Designing a minibinder against a phosphatidylethanolamine-binding protein

The target was a phosphatidylethanolamine-binding protein from the spider Oedothorax gibbosus, or possibly one domain of it.

Target sequence: MSVNDSSENCIVYKSSKVVPDVVSVGPKLTALIRFDGVVVNMGNELTPTMVKDPPTSVHWPMEDQKFYTLCLTDPDAPSRDEPKLREWLHWLVVNVPHNTEIQSGSILAEYIGAAPPQGTGLHRYVFLVYKQQAKLDCDEKVLLGNSAKGRGNFKIEDFAKKYELGNPLAGNFFYARWDSYVENIQKHLGE

Starting binder, 63 residues: MREELIERLAKRFNEGFVEFLEDFLNEDPDSELYKAIKRYAERLKEEDPDVYEIIKEIFKLAR

Modelled complex:
């Protein structure tokens, strides 16, 4: 049975406005994204505390001899109502080999956990996985995990167009609102 | 056979996914984690039916 037209994923990406706010075509496959003790489940609410460290495991269907790009992005920075920094880049890893050793990939943006500002409501935190045509040689400056510099006004679709990644293969997303752990993240970023 | 199932999964998912599923077999079926992973497996029925059938056989071997 085809997943193209009436799949649960297509409906959820459209109703959440991830399509078209982040991507023009939503991923058809679901990436399994697990943090310690919780799983991302297509629009569930997680807390910044729950997602403070990178996922403990990530999985998606892979092809032998292929490389993948993994992105975590927030289109709702600083808030969904006034997303002047859409998108805020939380994690970007290219050249992930088919055996899903993320550390074997090339990190372009080190992981920063969900950090929605207090009083801004729910933000969407969107995971996207792209299948690469070939190993990439990216010219972007690497963004360190202790700095917010360079993270705002990212556009995953522009990145994908630049490197000819096509439409996303797999994805997932969660909502988060402020909890007190955001203060730790802000301090770590020098904010 | 478990070894055959692992080999078939490794063609579509990494060995880390196989280890994850083995841990899942030891989860309390009433836990929220078990329910979430089972829900993910149900999505595979449409997304990757061959993998879904393998996972279904693994579920039959559970407890």

The site spanned target strands carrying L32, R34 and H59, the loops around T30, V39, P61 and N99, and a helix near the N-terminus. All structures and outcomes here were computed, not measured. Each step altered the baseline, meaning the best design so far.

Step 1. R43Q changed the binder's third helix. The starting design had no reliable pose, so R43 had no assignable contacts. Predicted affinity rose, and this became the baseline. Q43 rested against target L29 and hydrogen-bonded to both the backbone and side chain of T30. A shorter, neutral amide probably fitted this loop better than arginine.

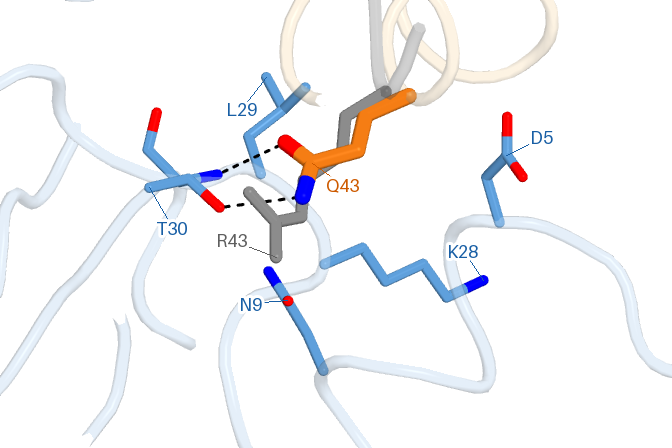
R43Q near target L29 and T30, with the old binder overlaid on the new pose, the old side chain gray, the new one orange and target residues blue. The close-ups each come from a single predicted structure, whose polar contacts are dashed; the discussion ignores those that don't recur across predictions.

Step 2. F13S/F20Y/A36L altered three binder segments. F13, in a loop, had touched target W60 and P61 and bonded through its backbone to N99; F20 had lain against target L32, R34 and H59; A36 had no consistent partner. Predicted affinity rose, and all three were kept. S13 made a backbone-to-backbone bond with target N99, Y20 additionally reached S57, and L36 met L32 and V39. Leucine plausibly added hydrophobic burial, but this step could not apportion credit.

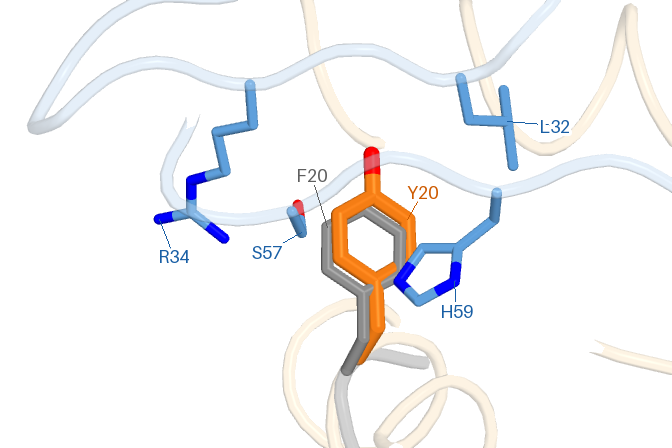
F20Y beside target L32, R34, S57 and H59.

Step 3. Y40V shrank a third-helix residue that had touched target L32 and P61. Predicted affinity held steady, so the baseline stayed. V40 retained target L32 and exchanged P61 for T30, suggesting that a smaller hydrophobic group could serve here.

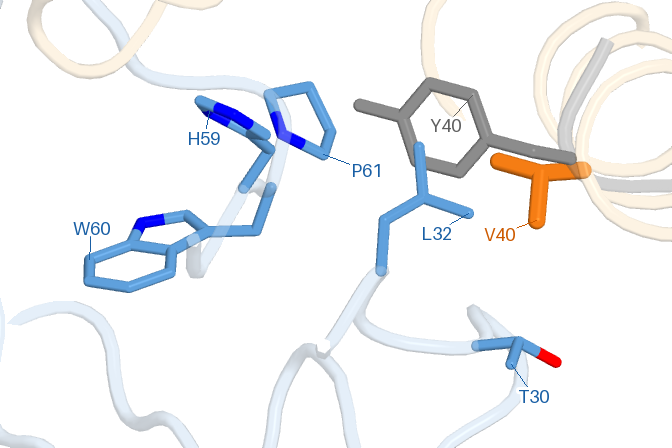
Y40V among target T30, L32 and P61.

Step 4. Y20F removed the hydroxyl from a second-helix ring lying against target L32, R34, S57 and H59. Predicted affinity was essentially unchanged, and tyrosine remained. F20 kept all four partners, so the hydroxyl seemed dispensable and the gain in step 2 probably came from the other substitutions.

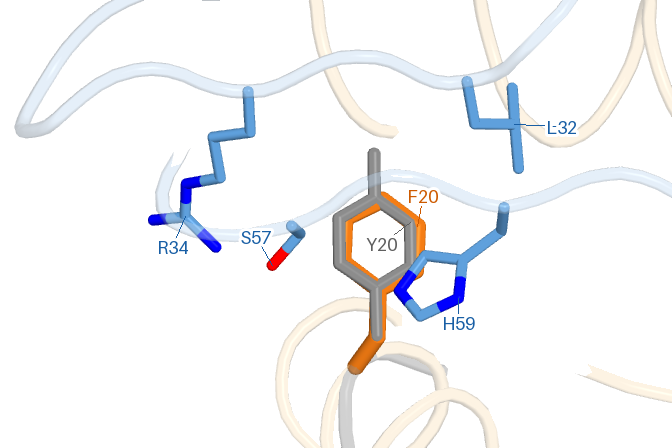
Y20F beside target L32, R34, S57 and H59.

Step 5. L33M/L44D replaced two third-helix leucines. L33 had grazed target R34 and V39, while L44 had rested on P61. Predicted affinity fell sharply, and the pair was discarded. No reliable pose remained. Placing a carboxylate against the nonpolar proline ring was a plausible cause, though neither substitution was tested alone.

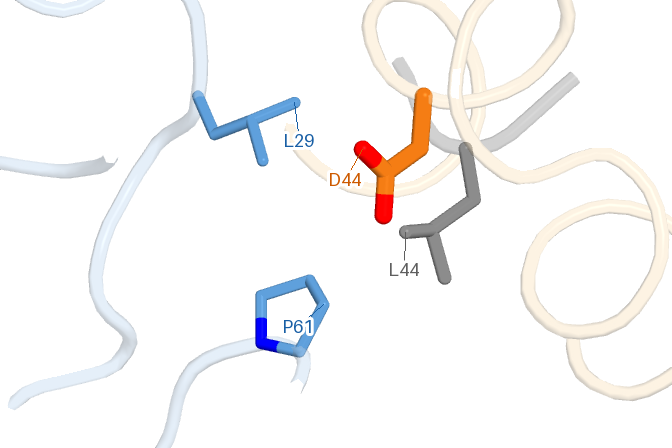
L44D near target L29 and P61.

Step 6. L33E put an acid in place of the leucine that skimmed target R34 and V39. A large rise in predicted affinity made this the baseline. E33 formed a salt bridge with target R34 and packed against V39. Glutamate likely suited both neighbors, offering charge to the arginine and methylene groups to the valine.

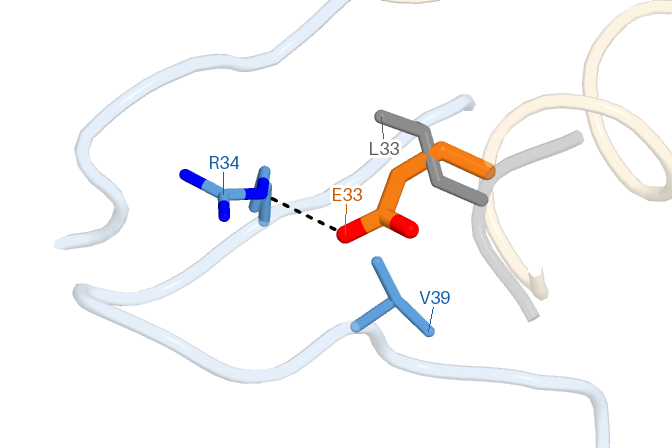
L33E beside target R34 and V39.

Step 7. S13F restored the original loop phenylalanine where serine had bonded, backbone to backbone, with target N99. Predicted affinity fell, so serine stayed. F13 touched target W60 and P61, but binder N14 lost its hold on W60 and the E33 salt bridge disappeared. The bulky ring may have displaced its neighbors, costing more than it contributed.

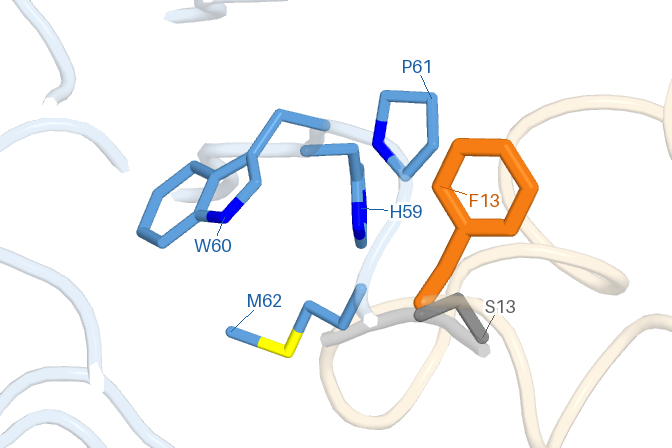
S13F near target W60 and P61.

Step 8. G16Q added a side chain to a loop position that had only brushed target H59. Predicted affinity fell steeply, and glycine was retained. The binder shifted, leaving Q16 in faint contact with target N99 and T100 and breaking the backbone bonds from binder R12 to target M62 and binder S13 to target N99. The loop may have needed backbone angles that glycine adopts most easily.

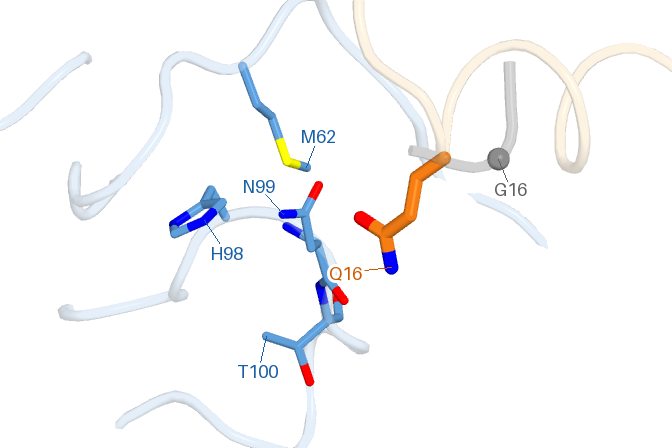
G16Q near target N99 and T100, with the old binder overlaid on the new pose.

Step 9. E15P/G16S/D50E combined two loop substitutions with one in the fourth helix. E15 had bonded to the backbones of target T100 and E101, though close to E101's like charge; G16 had brushed H59; D50 had no regular partner. The set was rejected after a large fall in predicted affinity. S16 bonded to target E101, P15 made only glancing contacts, and E50 stayed unengaged. The pose moved and the same R12 and S13 bonds broke as in step 8, casting suspicion on the loss of glycine.

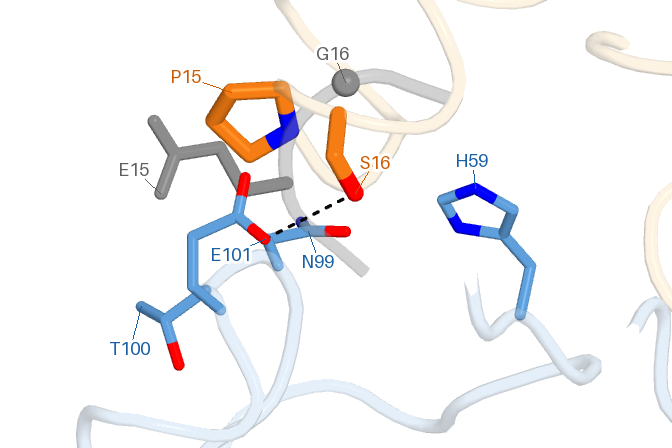
E15P/G16S near target H59, N99, T100 and E101.

Step 10. F17M/L36F exchanged hydrophobic side chains in the second and third helices. F17 had contacted target L32 and H59, and L36 had contacted V39 and N41. Predicted affinity stayed level, leaving the baseline in place. M17 added target W60 to its partners, whereas F36 moved onto L32. Both positions seemed to accept other nonpolar shapes, although opposing effects could have cancelled.

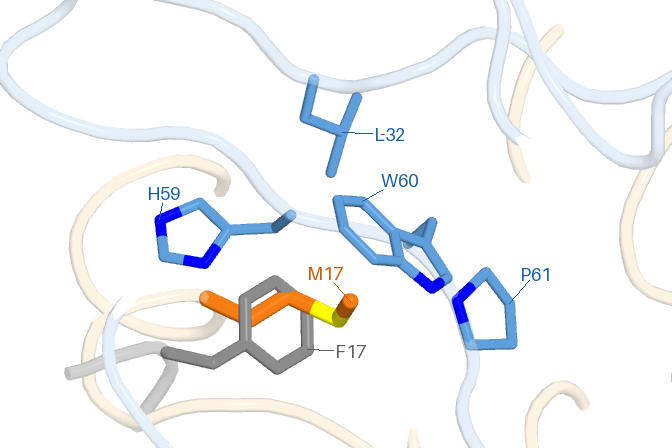
F17M among target L32, H59 and W60.

Step 11. A10L/L36S/E47D changed the first and third helices. A10 had skimmed target H98 and N99, L36 had packed against V39 and N41, and E47 against K28 and L29. Predicted affinity fell heavily, and none was kept. The model no longer placed the binder with confidence. Losing leucine's nonpolar surface could have been responsible, as could crowding at position 10 or shortening at 47.

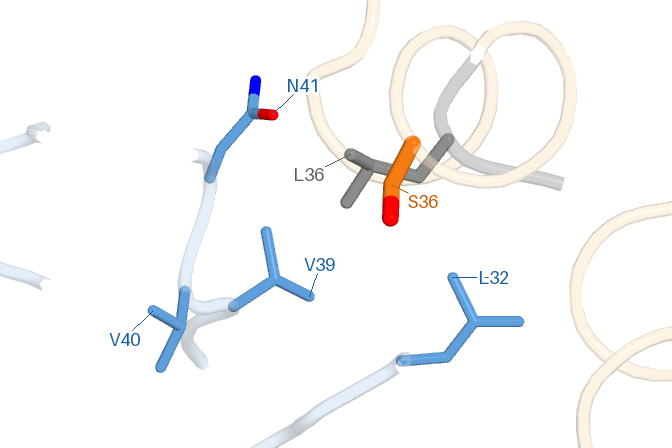
L36S near target L32, V39 and N41.

Step 12. E47Y introduced an aromatic ring where glutamate had lain against target K28 and L29. Predicted affinity fell a long way, so the baseline stood. Y47 turned toward target P61 and E63, while binder R12 and N14 lost hydrogen bonds to the backbones of target M62 and W60. The ring may have been hard to accommodate with the binder loop as it then was.

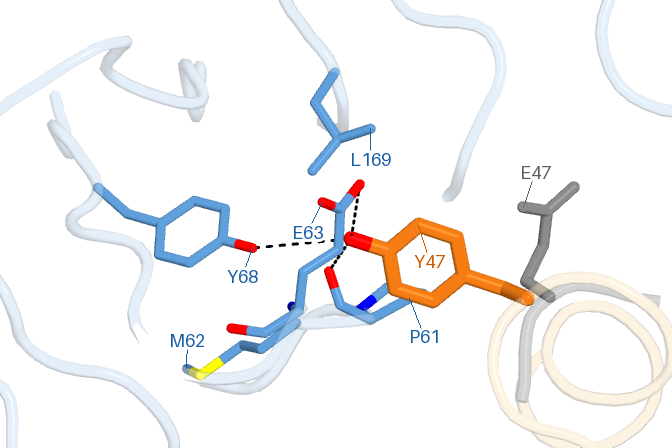
E47Y near target P61, E63 and L169, with the old binder overlaid on the new pose.

Step 13. F24L/E33A/R39N shortened three side chains. F24 had rested on target R34, and E33 had paired with that arginine and touched V39. Binder R39 had touched target D5, formed a salt bridge with E8 and hydrogen-bonded to N9. Predicted affinity fell markedly, and the set was dropped. L24 scarcely reached target R34, and A33 and N39 had no lasting contacts. Given step 6, losing E33 was a likely contributor.

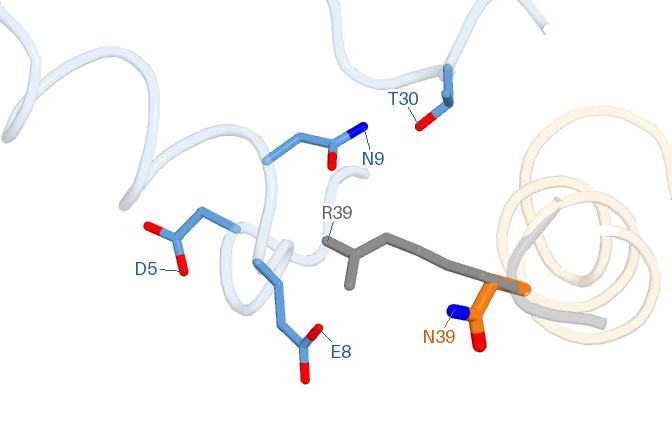
R39N near target D5, E8 and N9.

Step 14. E15P/E47Y brought together two earlier substitutions. E15 had bonded to target T100 and E101, near the latter's negative charge, and E47 had touched K28 and L29. Predicted affinity rose, giving a new baseline. P15 packed against target N99 and T100; Y47 contacted L29, P61 and L169 and hydrogen-bonded to E63. Binder A10 and K11 gained backbone bonds to target N99 and H98, and S13 bonded to W60's backbone. Since tyrosine alone had been costly, proline probably helped it fit by reshaping the loop or removing repulsion. Unlike step 9, this design retained G16.

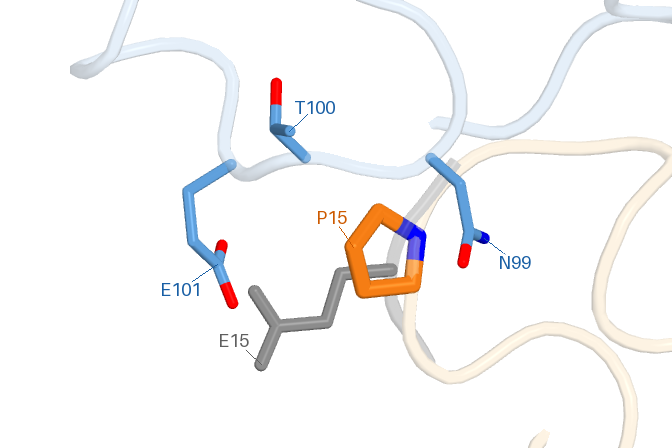
E15P beside target N99, T100 and E101.

Step 15. R39L replaced the binder arginine that touched target D5 and paired with E8. Predicted affinity hardly moved, and arginine stayed. L39 only grazed target E8, N9 and T30, suggesting that this salt bridge contributed little overall.

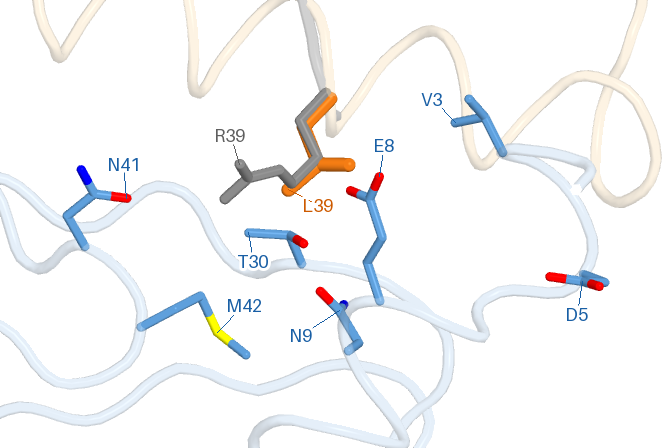
R39L near target D5, E8, N9 and T30.

Step 16. S13F was tried in the revised loop, where serine hydrogen-bonded to target N99 and the backbone of W60. Predicted affinity fell, and the substitution was set aside. F13 packed against target W60 and P61 but gave up the W60 bond, and binder E33 again lost its salt bridge. The recurrence suggested that bulk here disturbed distant contacts.

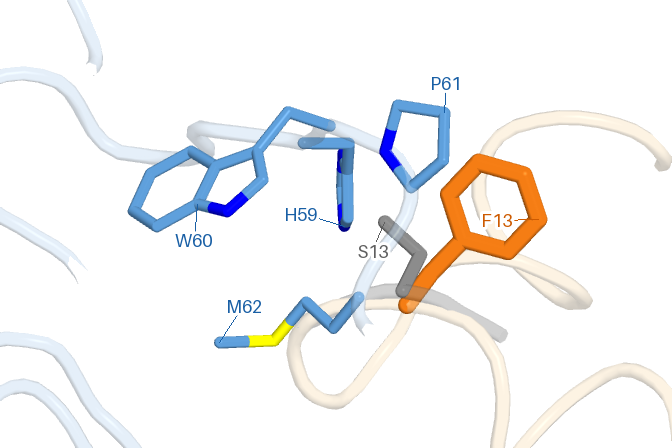
S13F in the revised loop, near target W60 and P61.

Step 17. I6A trimmed a first-helix residue with no persistent target contact. Predicted affinity nevertheless fell, so isoleucine was kept. A6 had no partner either, while binder Y20 lost target S57 and binder I37 lost target L32. Direct contacts did not explain this; I6 may have supported the binder's fold.

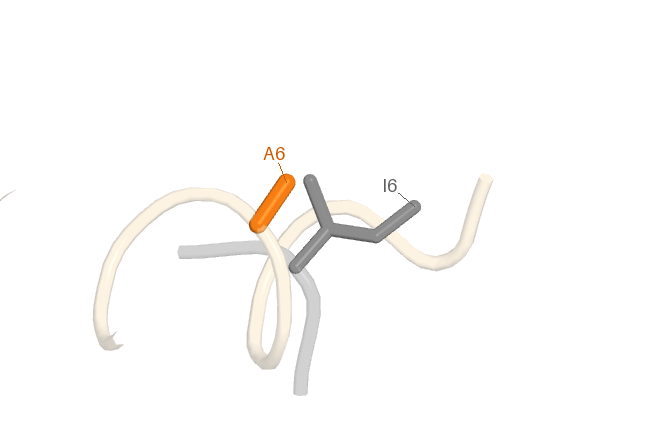
I6A, with no target residue close enough to draw.

Step 18. R12K/S13F/R39N altered the loop and third helix. R12 had shared a backbone bond with target M62, S13 had bonded to W60 and N99, and R39 had engaged D5 and E8. The result was a fall in predicted affinity, with the baseline unchanged. K12 preserved the backbone bond, F13 again lay against target W60 and P61, and N39 made no stable contact. S13F had caused such a fall alone and might have sufficed here.

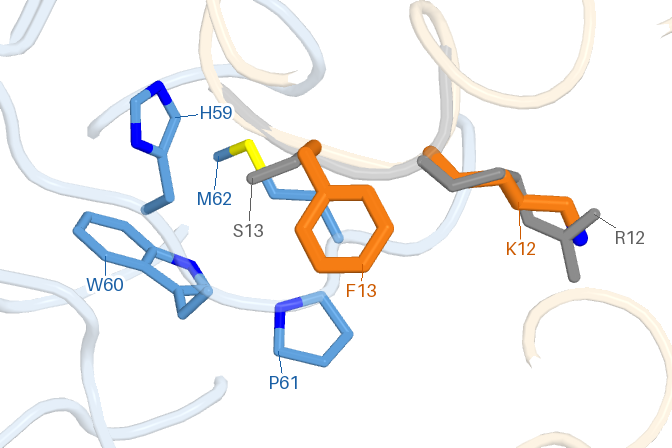
R12K/S13F near target W60, P61 and M62.

The best design came from step 14 and carried F13S/E15P/F20Y/L33E/A36L/R43Q/E47Y. Its predicted affinity was far above that of the start, and its interface was modelled confidently.

Final binder: MREELIERLAKRSNPGFVEYLEDFLNEDPDSEEYKLIKRYAEQLKEYDPDVYEIIKEIFKLAR

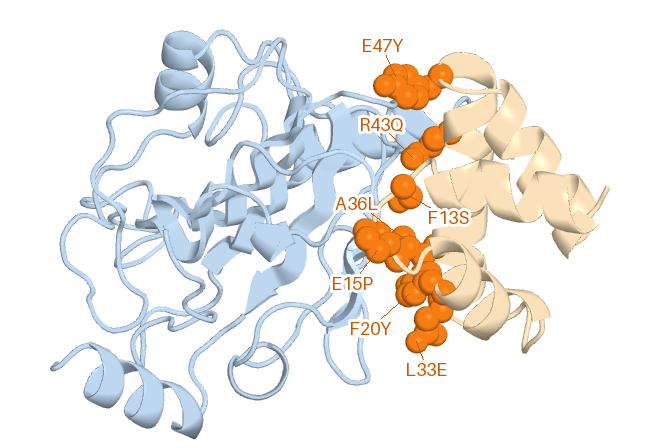
The final complex, with the target pale blue, the binder pale orange and side chains that differ from the start as orange spheres.

The predictions favored a binder with glutamate at 33 to pair with target R34, and glutamine at 43 to hydrogen-bond with target T30. Hydrophobic binder residues at 17, 20, 36, 37, 40 and 44 covered the surface around target L32, V39, H59 and P61, with some latitude in shape at 17, 20, 36 and 40. Binder residues 10 to 14 held target H59, W60, M62, H98 and N99 largely through backbone hydrogen bonds, in a loop that preferred serine at 13 and glycine at 16. Tyrosine at binder position 47 was favored only alongside proline at 15, whereas the charge at 39 appeared optional. The predictions argued against phenylalanine at 13, replacing G16 and trimming I6, and, less certainly because they came with other substitutions, against alanine at 33, serine at 36 and aspartate at 44.